The target was large ribosomal subunit protein uL14 from Methanosarcina acetivorans.

Target sequence: MKGMRSNIPRALNAGAQIACVDNTGAKVVEIISVKKYRGVKNRMPCAGIGDMCVVSVKKGTPEMRKQVLLAVVVRQKQEFRRPDGLHVSFEDNAMVITDEEGIPKGTDIKGPVAREVAERFPKIGTTASIIV

Starting nanobody, numbered sequentially along the chain: QLQLQESGPGLVKPSETLSLTCTVSGGSISSFLYFWGWIRQPPGKGLEWIGHIFSSGYTNYNPSLENRVTISVDTSKNQFSLKLSSVTAADTAVYYCARYPVGGGPGSADGPDYRGQGTLVTVSS

A model of the two together, with the target as the first chain:
């Protein structure tokens, strides 16, 4: 079914602390902003699978802490619907650090990456060991 | 072309609040790829990072100043600002506003890819 897209709720608000699941040395990141978010006035930006965010590293190696970086959401707990009628949810919320093109800074990703992320960001897909 | 212009009073009395505004032209303060900061250089001394802000309002401050400093952003005017309270003569410096690339490391005096021309602020009776 070419052109059909998943319906992905954006459940991750600015201020949320999310696991970073690559091998960059970042362990927990906080969402500061979401790329191209156009929410209502006075609402916090929110993100879901496949969204690129500006994040601050809250836990990790000393050199990674407090850095302001770009990251992509690769898993979410909030259920979403695929065009084939399948409803998917992950056991956790997870992000990986990337550049502005979506190329991972790390070389390894722990756990599965949503198919929607791999379709939007091919380099995340090739870095992932499991795509669901 | 990007320009950063500092503005504000050049003379501040001790114990008062130093207040500066940086006007950004030739680029958008709301850009996803940049955050914005303040640096100062006291006479005869090196550059000191004060703090930075992202357009969402997220801030980080130099720990030595954080209880006196507030940085704000006004996206509608394409401006960001510095307030430094309870100033003393030690706060006399050239103050610079600056742009930092996201992903370029933590905020520091050496981190900006653009810096304004600077404005001297003298704290004197």
């Amino acid at each position: 079914m070419k052109g059909m897209r998943s319906n992905i709720p954006r459940a991750l608000n600015a201020g949320a602390q999310i696991a970073c699941v690559d091998n960059t040395g970042a362990k927990v990141v906080e969402i500061i902003s979401v790329k191209k978010y156009r929410g209502v006035k006075n609402r916090m930006p929110c993100a879901g699978i496949g969204d690129m965010c500006v994040v601050s590293v809250k836990k990790g190696t000393p050199e990674m802490r407090k850095q302001v970086l770009l990251a992509v959401v690769v898993r979410q707990k909030q259920e979403f619907r695929r065009p084939d009628g399948l409803h998917v949810s992950f056991e956790d919320n997870a992000m990986v650090i990337t550049d502005e093109e979506g190329i991972p800074k790390g070389t390894d990703i722990k756990g599965p990456v949503a198919r929607e992320v791999a379709e939007r960001f091919p380099k995340i897909g090739t870095t992932a060991s499991i795509i669901v | 072309q990007l320009q950063l212009q500092e503005s504000g009073p050049g003379l501040v009395k001790p114990s008062e609040t130093l207040s500066l505004t940086c006007t950004v032209s030739g680029g958008s303060i709301s850009s996803f790829l940049y955050f914005w900061g303040w640096i100062r250089q006291p006479p005869g001394k090196g550059l000191e990072w004060i703090g930075h802000i992202f357009s969402s309002g997220y801030t980080n401050y130099n720990p030595s100043l954080e209880n006196r400093v507030t940085i704000s952003v006004d996206t509608s005017k394409n401006q960001f600002s510095l307030k430094l309270s309870s100033v003393t003569a030690a706060d006399t410096a050239v103050y610079y506003c600056a742009r930092y690339p996201v992903g370029g490391g933590p905020g520091s005096a050496d981190g900006p890819d653009y810096r304004g021309q600077g404005t001297l602020v003298t704290v004197s009776s």

Every structure and binding outcome here came from computation, and nothing was measured.

## Trial 1: Y58L

We begin in the binder's CDR2, with Y58L. The tyrosine lay against target I32 and hydrogen-bonded to target S56 and K58. The mutant was predicted to bind far worse, so the starting sequence remained the working design. It could not be placed reliably on the target. Leucine has neither the ring nor the hydroxyl, and losing them probably cost both packing and polar bonds.

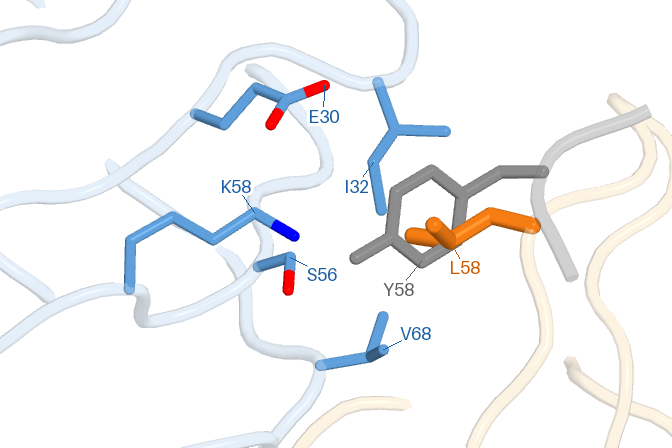
Y58L, with the old side chain in gray, the new one in orange, and target E30, I32, S56, K58 and V68 in blue. In every panel, a dashed line is a polar contact in that particular model; a bond that most other predictions lack is treated as absent in the text.

## Trial 2: S56N

Nearby, the binder's own S56 only grazed target I32. The mutation S56N was expected to enhance affinity, and it entered the working design. The asparagine hydrogen-bonded to the backbone of target I32, plausibly thanks to its longer reach. Other contacts shifted too: binder F54 gained target V68 and binder V102 gained target V54, while binder Y58 lost its bond to target S56.

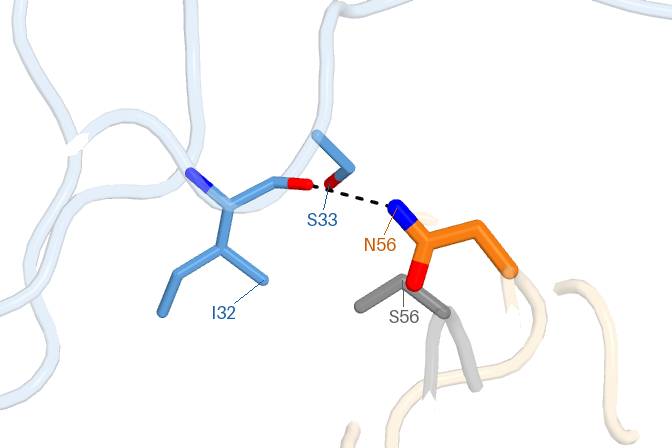
S56N beside target I32 and S33.

## Trial 3: N56T

N56T then exchanged that asparagine, bonded to the backbone of target I32, for a shorter, branched residue. It probably underperformed in silico, and N56 stayed. Threonine made the same backbone bond, so that bond could not explain a difference. The recently gained hydrophobic contacts of binder F54 and V102 disappeared, which may have mattered, although others formed.

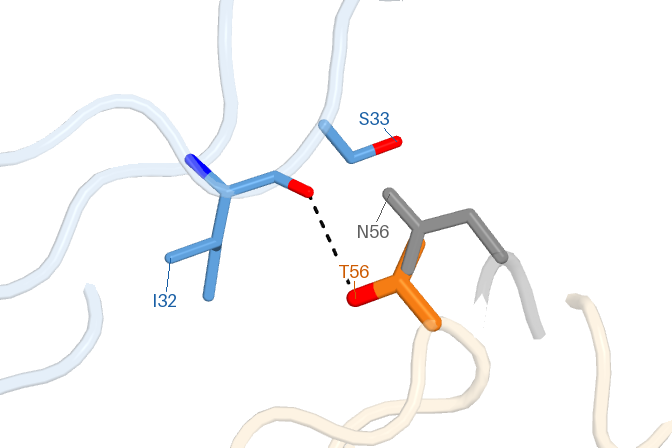
N56T beside target I32 and S33.

## Trial 4: N56Y+G103L+P106D

N56Y+G103L+P106D spanned CDR2 and CDR3. Binder N56 had bonded to target I32, binder G103 had made a backbone-to-backbone hydrogen bond with target V68, and binder P106 had rested on target K66. Together the mutations were expected to reduce affinity sharply, and none was kept. No trustworthy arrangement of the complex emerged. Added bulk near the target backbone may have interfered, but we cannot single out one mutation.

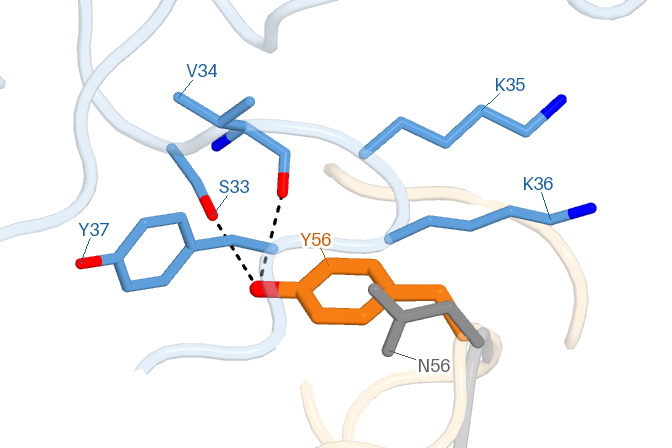
N56Y, with the old binder laid onto the new pose, near target S33, V34, K35, K36 and Y37.

## Trial 5: G107H

G107H put a side chain on a CDR3 glycine that had no steady contact with the target. Predicted affinity was about the same, and the working design kept its glycine. The histidine did lean on target K66 and hydrogen-bond to its backbone. Notice, then, that new contacts did not guarantee a predicted gain.

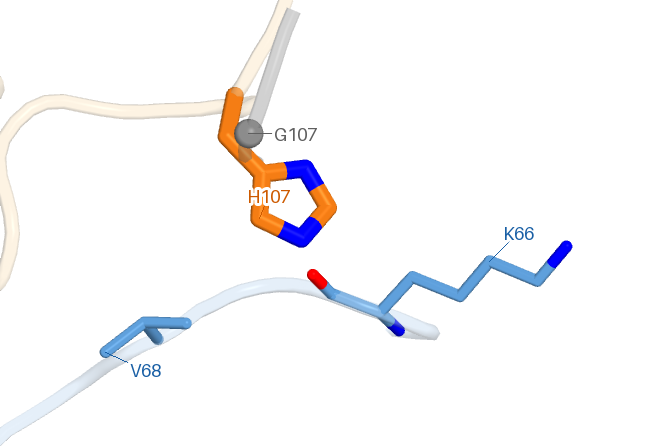
G107H with target K66 and V68.

## Trial 6: P101R

Binder P101, also in CDR3, likewise had no lasting partner. P101R slightly outperformed the working design in silico and was carried forward. The arginine formed a salt bridge with target E100. That charge pairing likely supplied the benefit, which may have been small because charged groups give up favorable interactions with water when they pair.

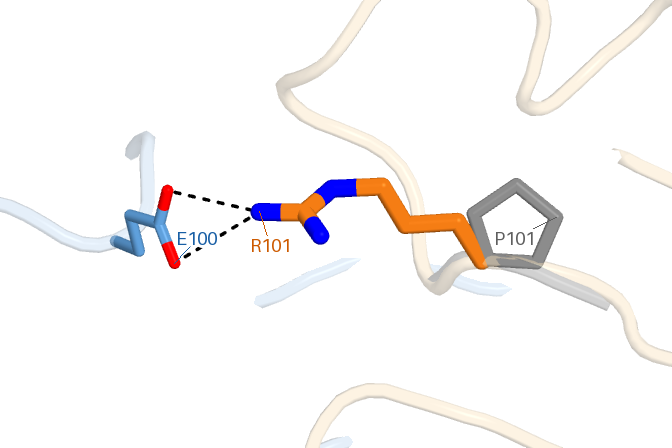
P101R with target E100.

## Trial 7: F32M+F54V+G103Y

Now consider F32M+F54V+G103Y. In CDR1, F32 had covered target V34, K35, C53, V54 and L70. In CDR2, F54 had touched target I32, V54 and V68, while binder G103 bonded to the backbone of that V68.

This variant was predicted to bind much worse and was dropped. Its position on the target was uncertain. Removing aromatic rings from a hydrophobic patch and crowding a backbone bond were both plausible causes, but the trial could not separate them.

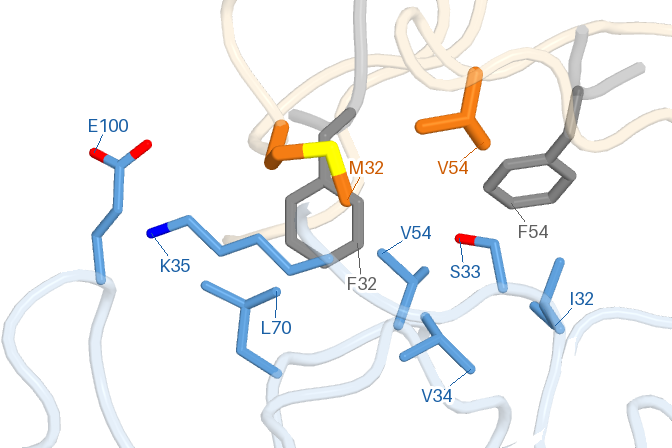
F32M and F54V among target I32, S33, V34, K35, V54, L70 and E100.

## Trial 8: R101K

R101K kept the positive charge of the arginine that paired with target E100. The two designs performed about equally in silico, so R101 stayed. The lysine only brushed E100. That so loose a contact did about as well suggested that a firm salt bridge was a minor contributor.

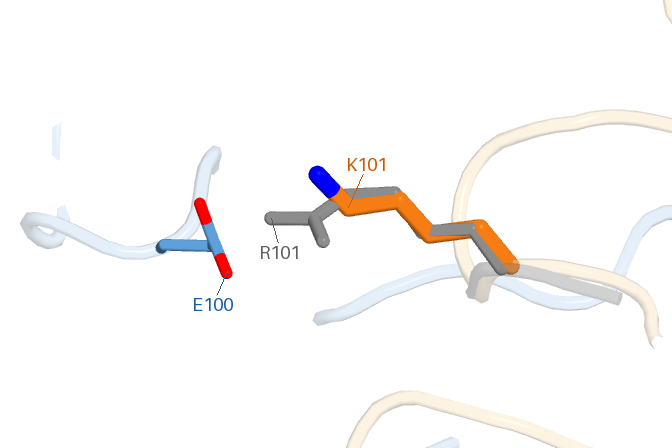
R101K with target E100.

## Trial 9: V102L

In CDR3, V102 nestled among target V54, V68, L69 and L70. V102L added a single carbon. It was expected to reduce affinity greatly and was set aside. The leucine retained only target V68 and L70, and binder F32 lost target V34, C53 and V54. The likely lesson was about shape: a longer side chain seemed to fit poorly and unsettle its aromatic neighbor.

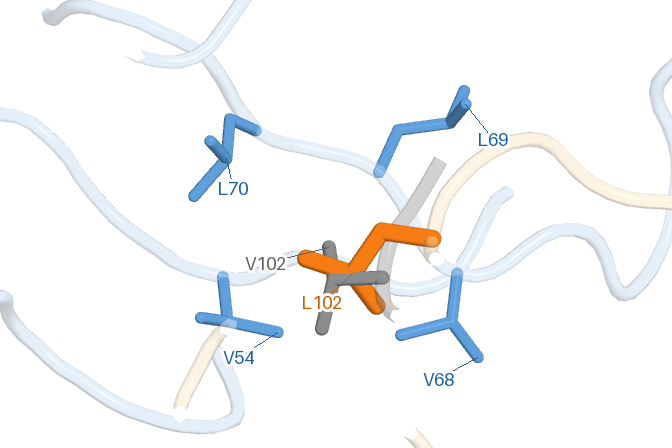
V102L among target V54, V68, L69 and L70.

## Trial 10: N56T+G105P+G107H

N56T+G105P+G107H replaced the asparagine bonded to target I32, along with two CDR3 glycines that lacked steady contacts. The combination was predicted to bind better and became the working design. Binder T56 now sat against target S33 and binder H107 against target K66, while P105 found no stable partner.

Recall that neither N56T nor G107H had helped alone in earlier backgrounds. Perhaps proline stiffened the loop and made the histidine useful, but G105P was never tried by itself, so the credit went to the set.

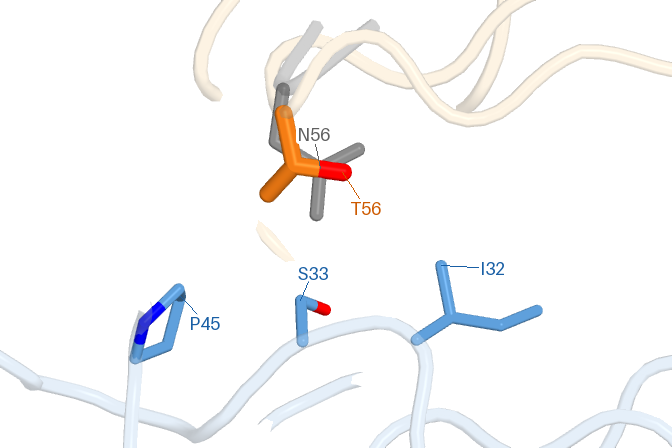
N56T with target I32, S33 and P45.

## Trial 11: D110G

D110G removed a CDR3 side chain that had no consistent contact with the target. It underperformed by a wide margin in silico, and D110 was retained. The glycine made no steady contact either, but binder F32 lost target M52, and binder L33 lost target L70 and E100. Direct contacts at this position offered no explanation. The aspartate may have supported a loop shape that flexible glycine could not hold.

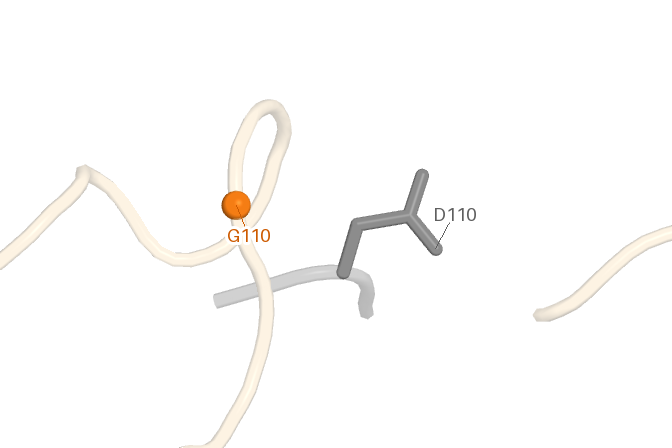
D110G, with the old binder laid onto the new pose and no target residue close enough to draw.

## Trial 12: L33I+T56M+G103L

L33I+T56M+G103L involved all three loops. Binder L33 had touched target L70 and E100, binder T56 had touched target S33, and binder G103 had bonded to the backbone of target V68. Predicted binding was far worse, and the working design stood.

No dependable pose was available to inspect. Like the earlier variants that replaced G103, this one hinted that the backbone pairing left little room for a side chain, though other mutations clouded each case.

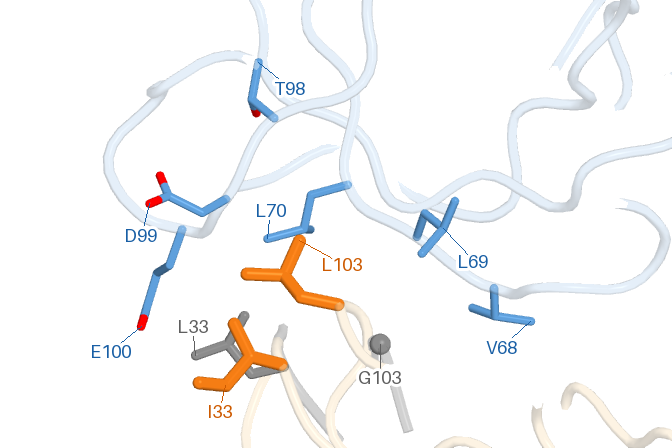
G103L and L33I with target V68, L69, L70, T98, D99 and E100.

## Trial 13: H107G

H107G returned the histidine resting on target K66 to glycine. A large reduction in affinity was expected, so H107 stayed. The glycine had no steady partner, and other contacts went too: binder L33 with target L70, binder F54 with target V68, and the hydrogen bond from binder Y58 to target E30.

Compare trial 5, where glycine and histidine were about equal. The histidine's value apparently depended on its background, which now included R101, T56 and P105.

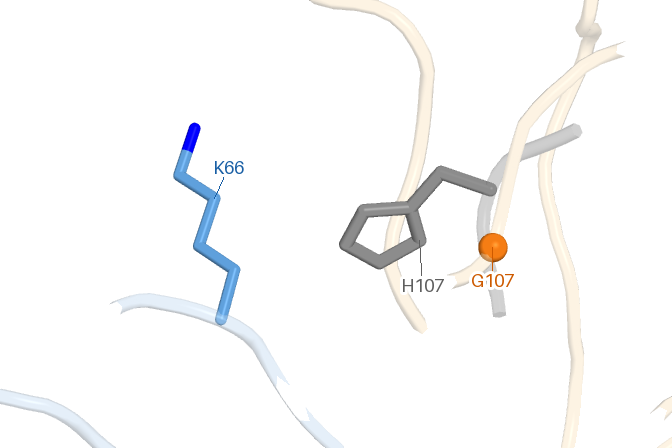
H107G with target K66.

## Trial 14: P106L

By this point, binder P106 lay against target V68. P106L greatly underperformed the working design in silico and was not adopted. Leucine still reached V68, but binder F32 lost target V34, M52 and C53. Proline's constrained ring may have helped set how the whole binder was seated, a job that hydrophobicity alone could not do.

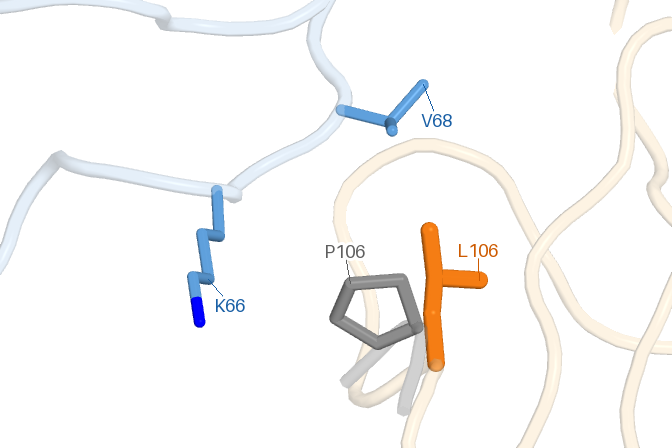
P106L with target K66 and V68.

## Trial 15: N60D+R101K+P106L

N60D+R101K+P106L changed a CDR2 asparagine with no steady contact, the arginine paired with target E100, and the proline on target V68. The variant was predicted to bind far worse and was discarded. Binder D60 found no partner, K101 kept the salt bridge, and L106 still touched target V68, but binder F54 lost target I32 and V68. P106L alone had been very costly, so it could have accounted for the result.

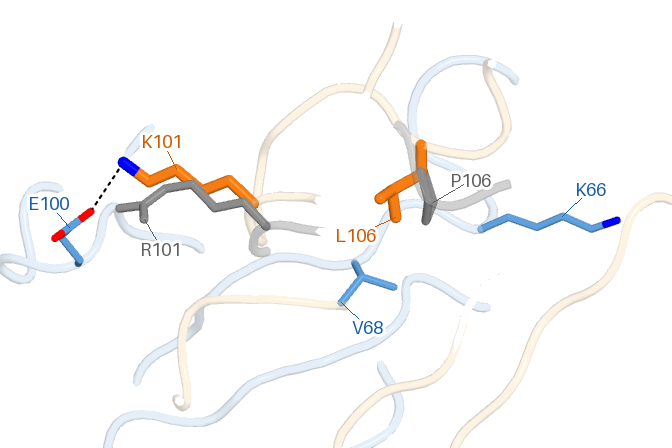
P106L and R101K with target K66, V68 and E100.

## Trial 16: A109P

A109P placed a proline in CDR3 where alanine had made no regular contact with the target. The mutation was expected to reduce affinity, and alanine stayed. The proline gained no partner and no contacts changed elsewhere, leaving the result unexplained. Its ring may have restricted the backbone in a way that did not suit this part of the loop.

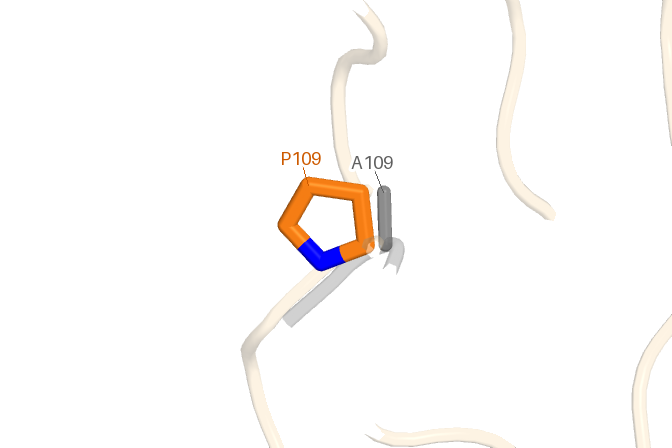
A109P, with no target residue near enough to draw.

## Trial 17: F54I

Back in CDR2, F54I replaced the ring spanning target I32, V54 and V68. It underperformed severely in silico, so F54 remained. Isoleucine reached only I32. Binder Y58 also lost its bond to target E30, and binder L33 and P106 lost target L70 and V68, respectively. The broad ring was probably needed to bridge these hydrophobic strand residues.

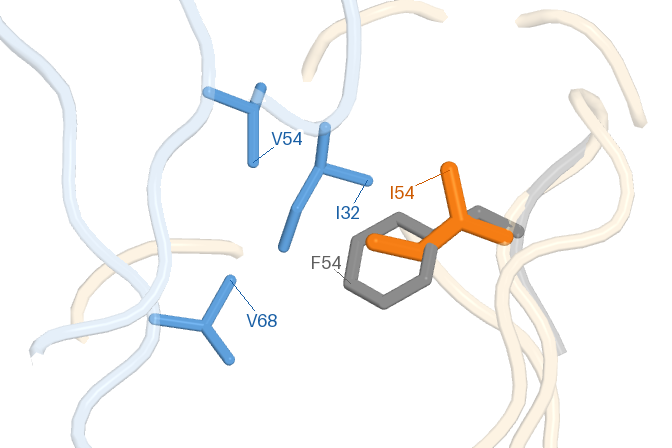
F54I with target I32, V54 and V68.

## Trial 18: S31N

S31N altered a CDR1 serine with no persistent target contact. The mutant was predicted to bind about as well as the working design, which kept its serine. Asparagine made no steady contact either. Binder F32 picked up target S33 and binder Y58 lost its packing against target E30, with no evident net effect.

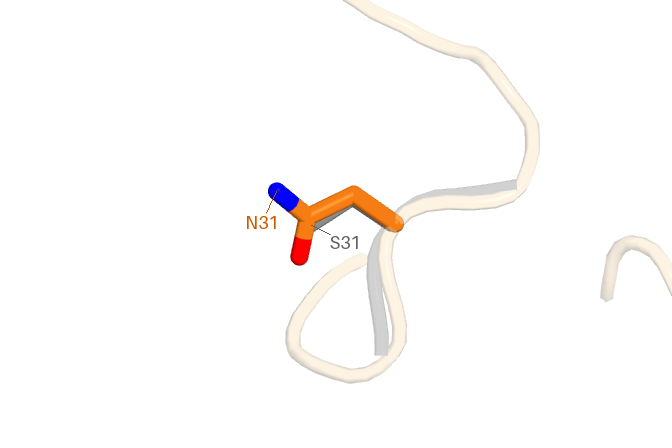
S31N, with no target residue close enough to show.

## The resulting design

The best design overall came from trial 10 and carried S56T+P101R+G105P+G107H relative to the start. It was predicted to bind far better than the starting nanobody, and its interface was modelled with confidence.

Final sequence: QLQLQESGPGLVKPSETLSLTCTVSGGSISSFLYFWGWIRQPPGKGLEWIGHIFSTGYTNYNPSLENRVTISVDTSKNQFSLKLSSVTAADTAVYYCARYRVGGPPHSADGPDYRGQGTLVTVSS

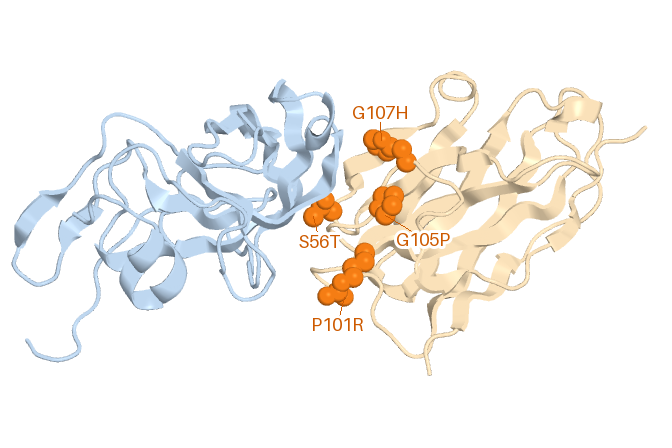
The final complex, with the target in pale blue, the binder in pale orange, and the side chains of S56T, P101R, G105P and G107H as orange spheres.

So what did the predictions favor against this target? Above all, they favored well-fitted hydrophobic side chains on its strands. Binder F32 covered target V34, K35, M52, C53, V54 and L70, although its ring was never tested alone. Binder F54 spanned target I32, V54 and V68, and the compact V102 fitted among target V54, V68, L69 and L70. Binder L33 and F35 added contacts with target L70 and V68, respectively.

Around that core, they favored a tyrosine at binder position 58, hydrogen-bonded to target E30 and K58, and probably a glycine at 103, paired with the backbone of target V68. A positive residue at binder position 101, facing target E100, helped slightly. Position 56 of the binder suited a modest polar side chain, asparagine or threonine depending on context. In the final CDR3, alongside P105, the predictions strongly preferred P106, D110, and H107 against target K66.

They disfavored aliphatic replacements for binder F54 and Y58, leucine at 102 or 106, proline at 109, glycine at 110, and combinations that put bulk at 103. The preferred binder matched the shape of the hydrophobic patch and preserved the CDR3 residues that seemed to support that fit, even those with no steady target contact of their own.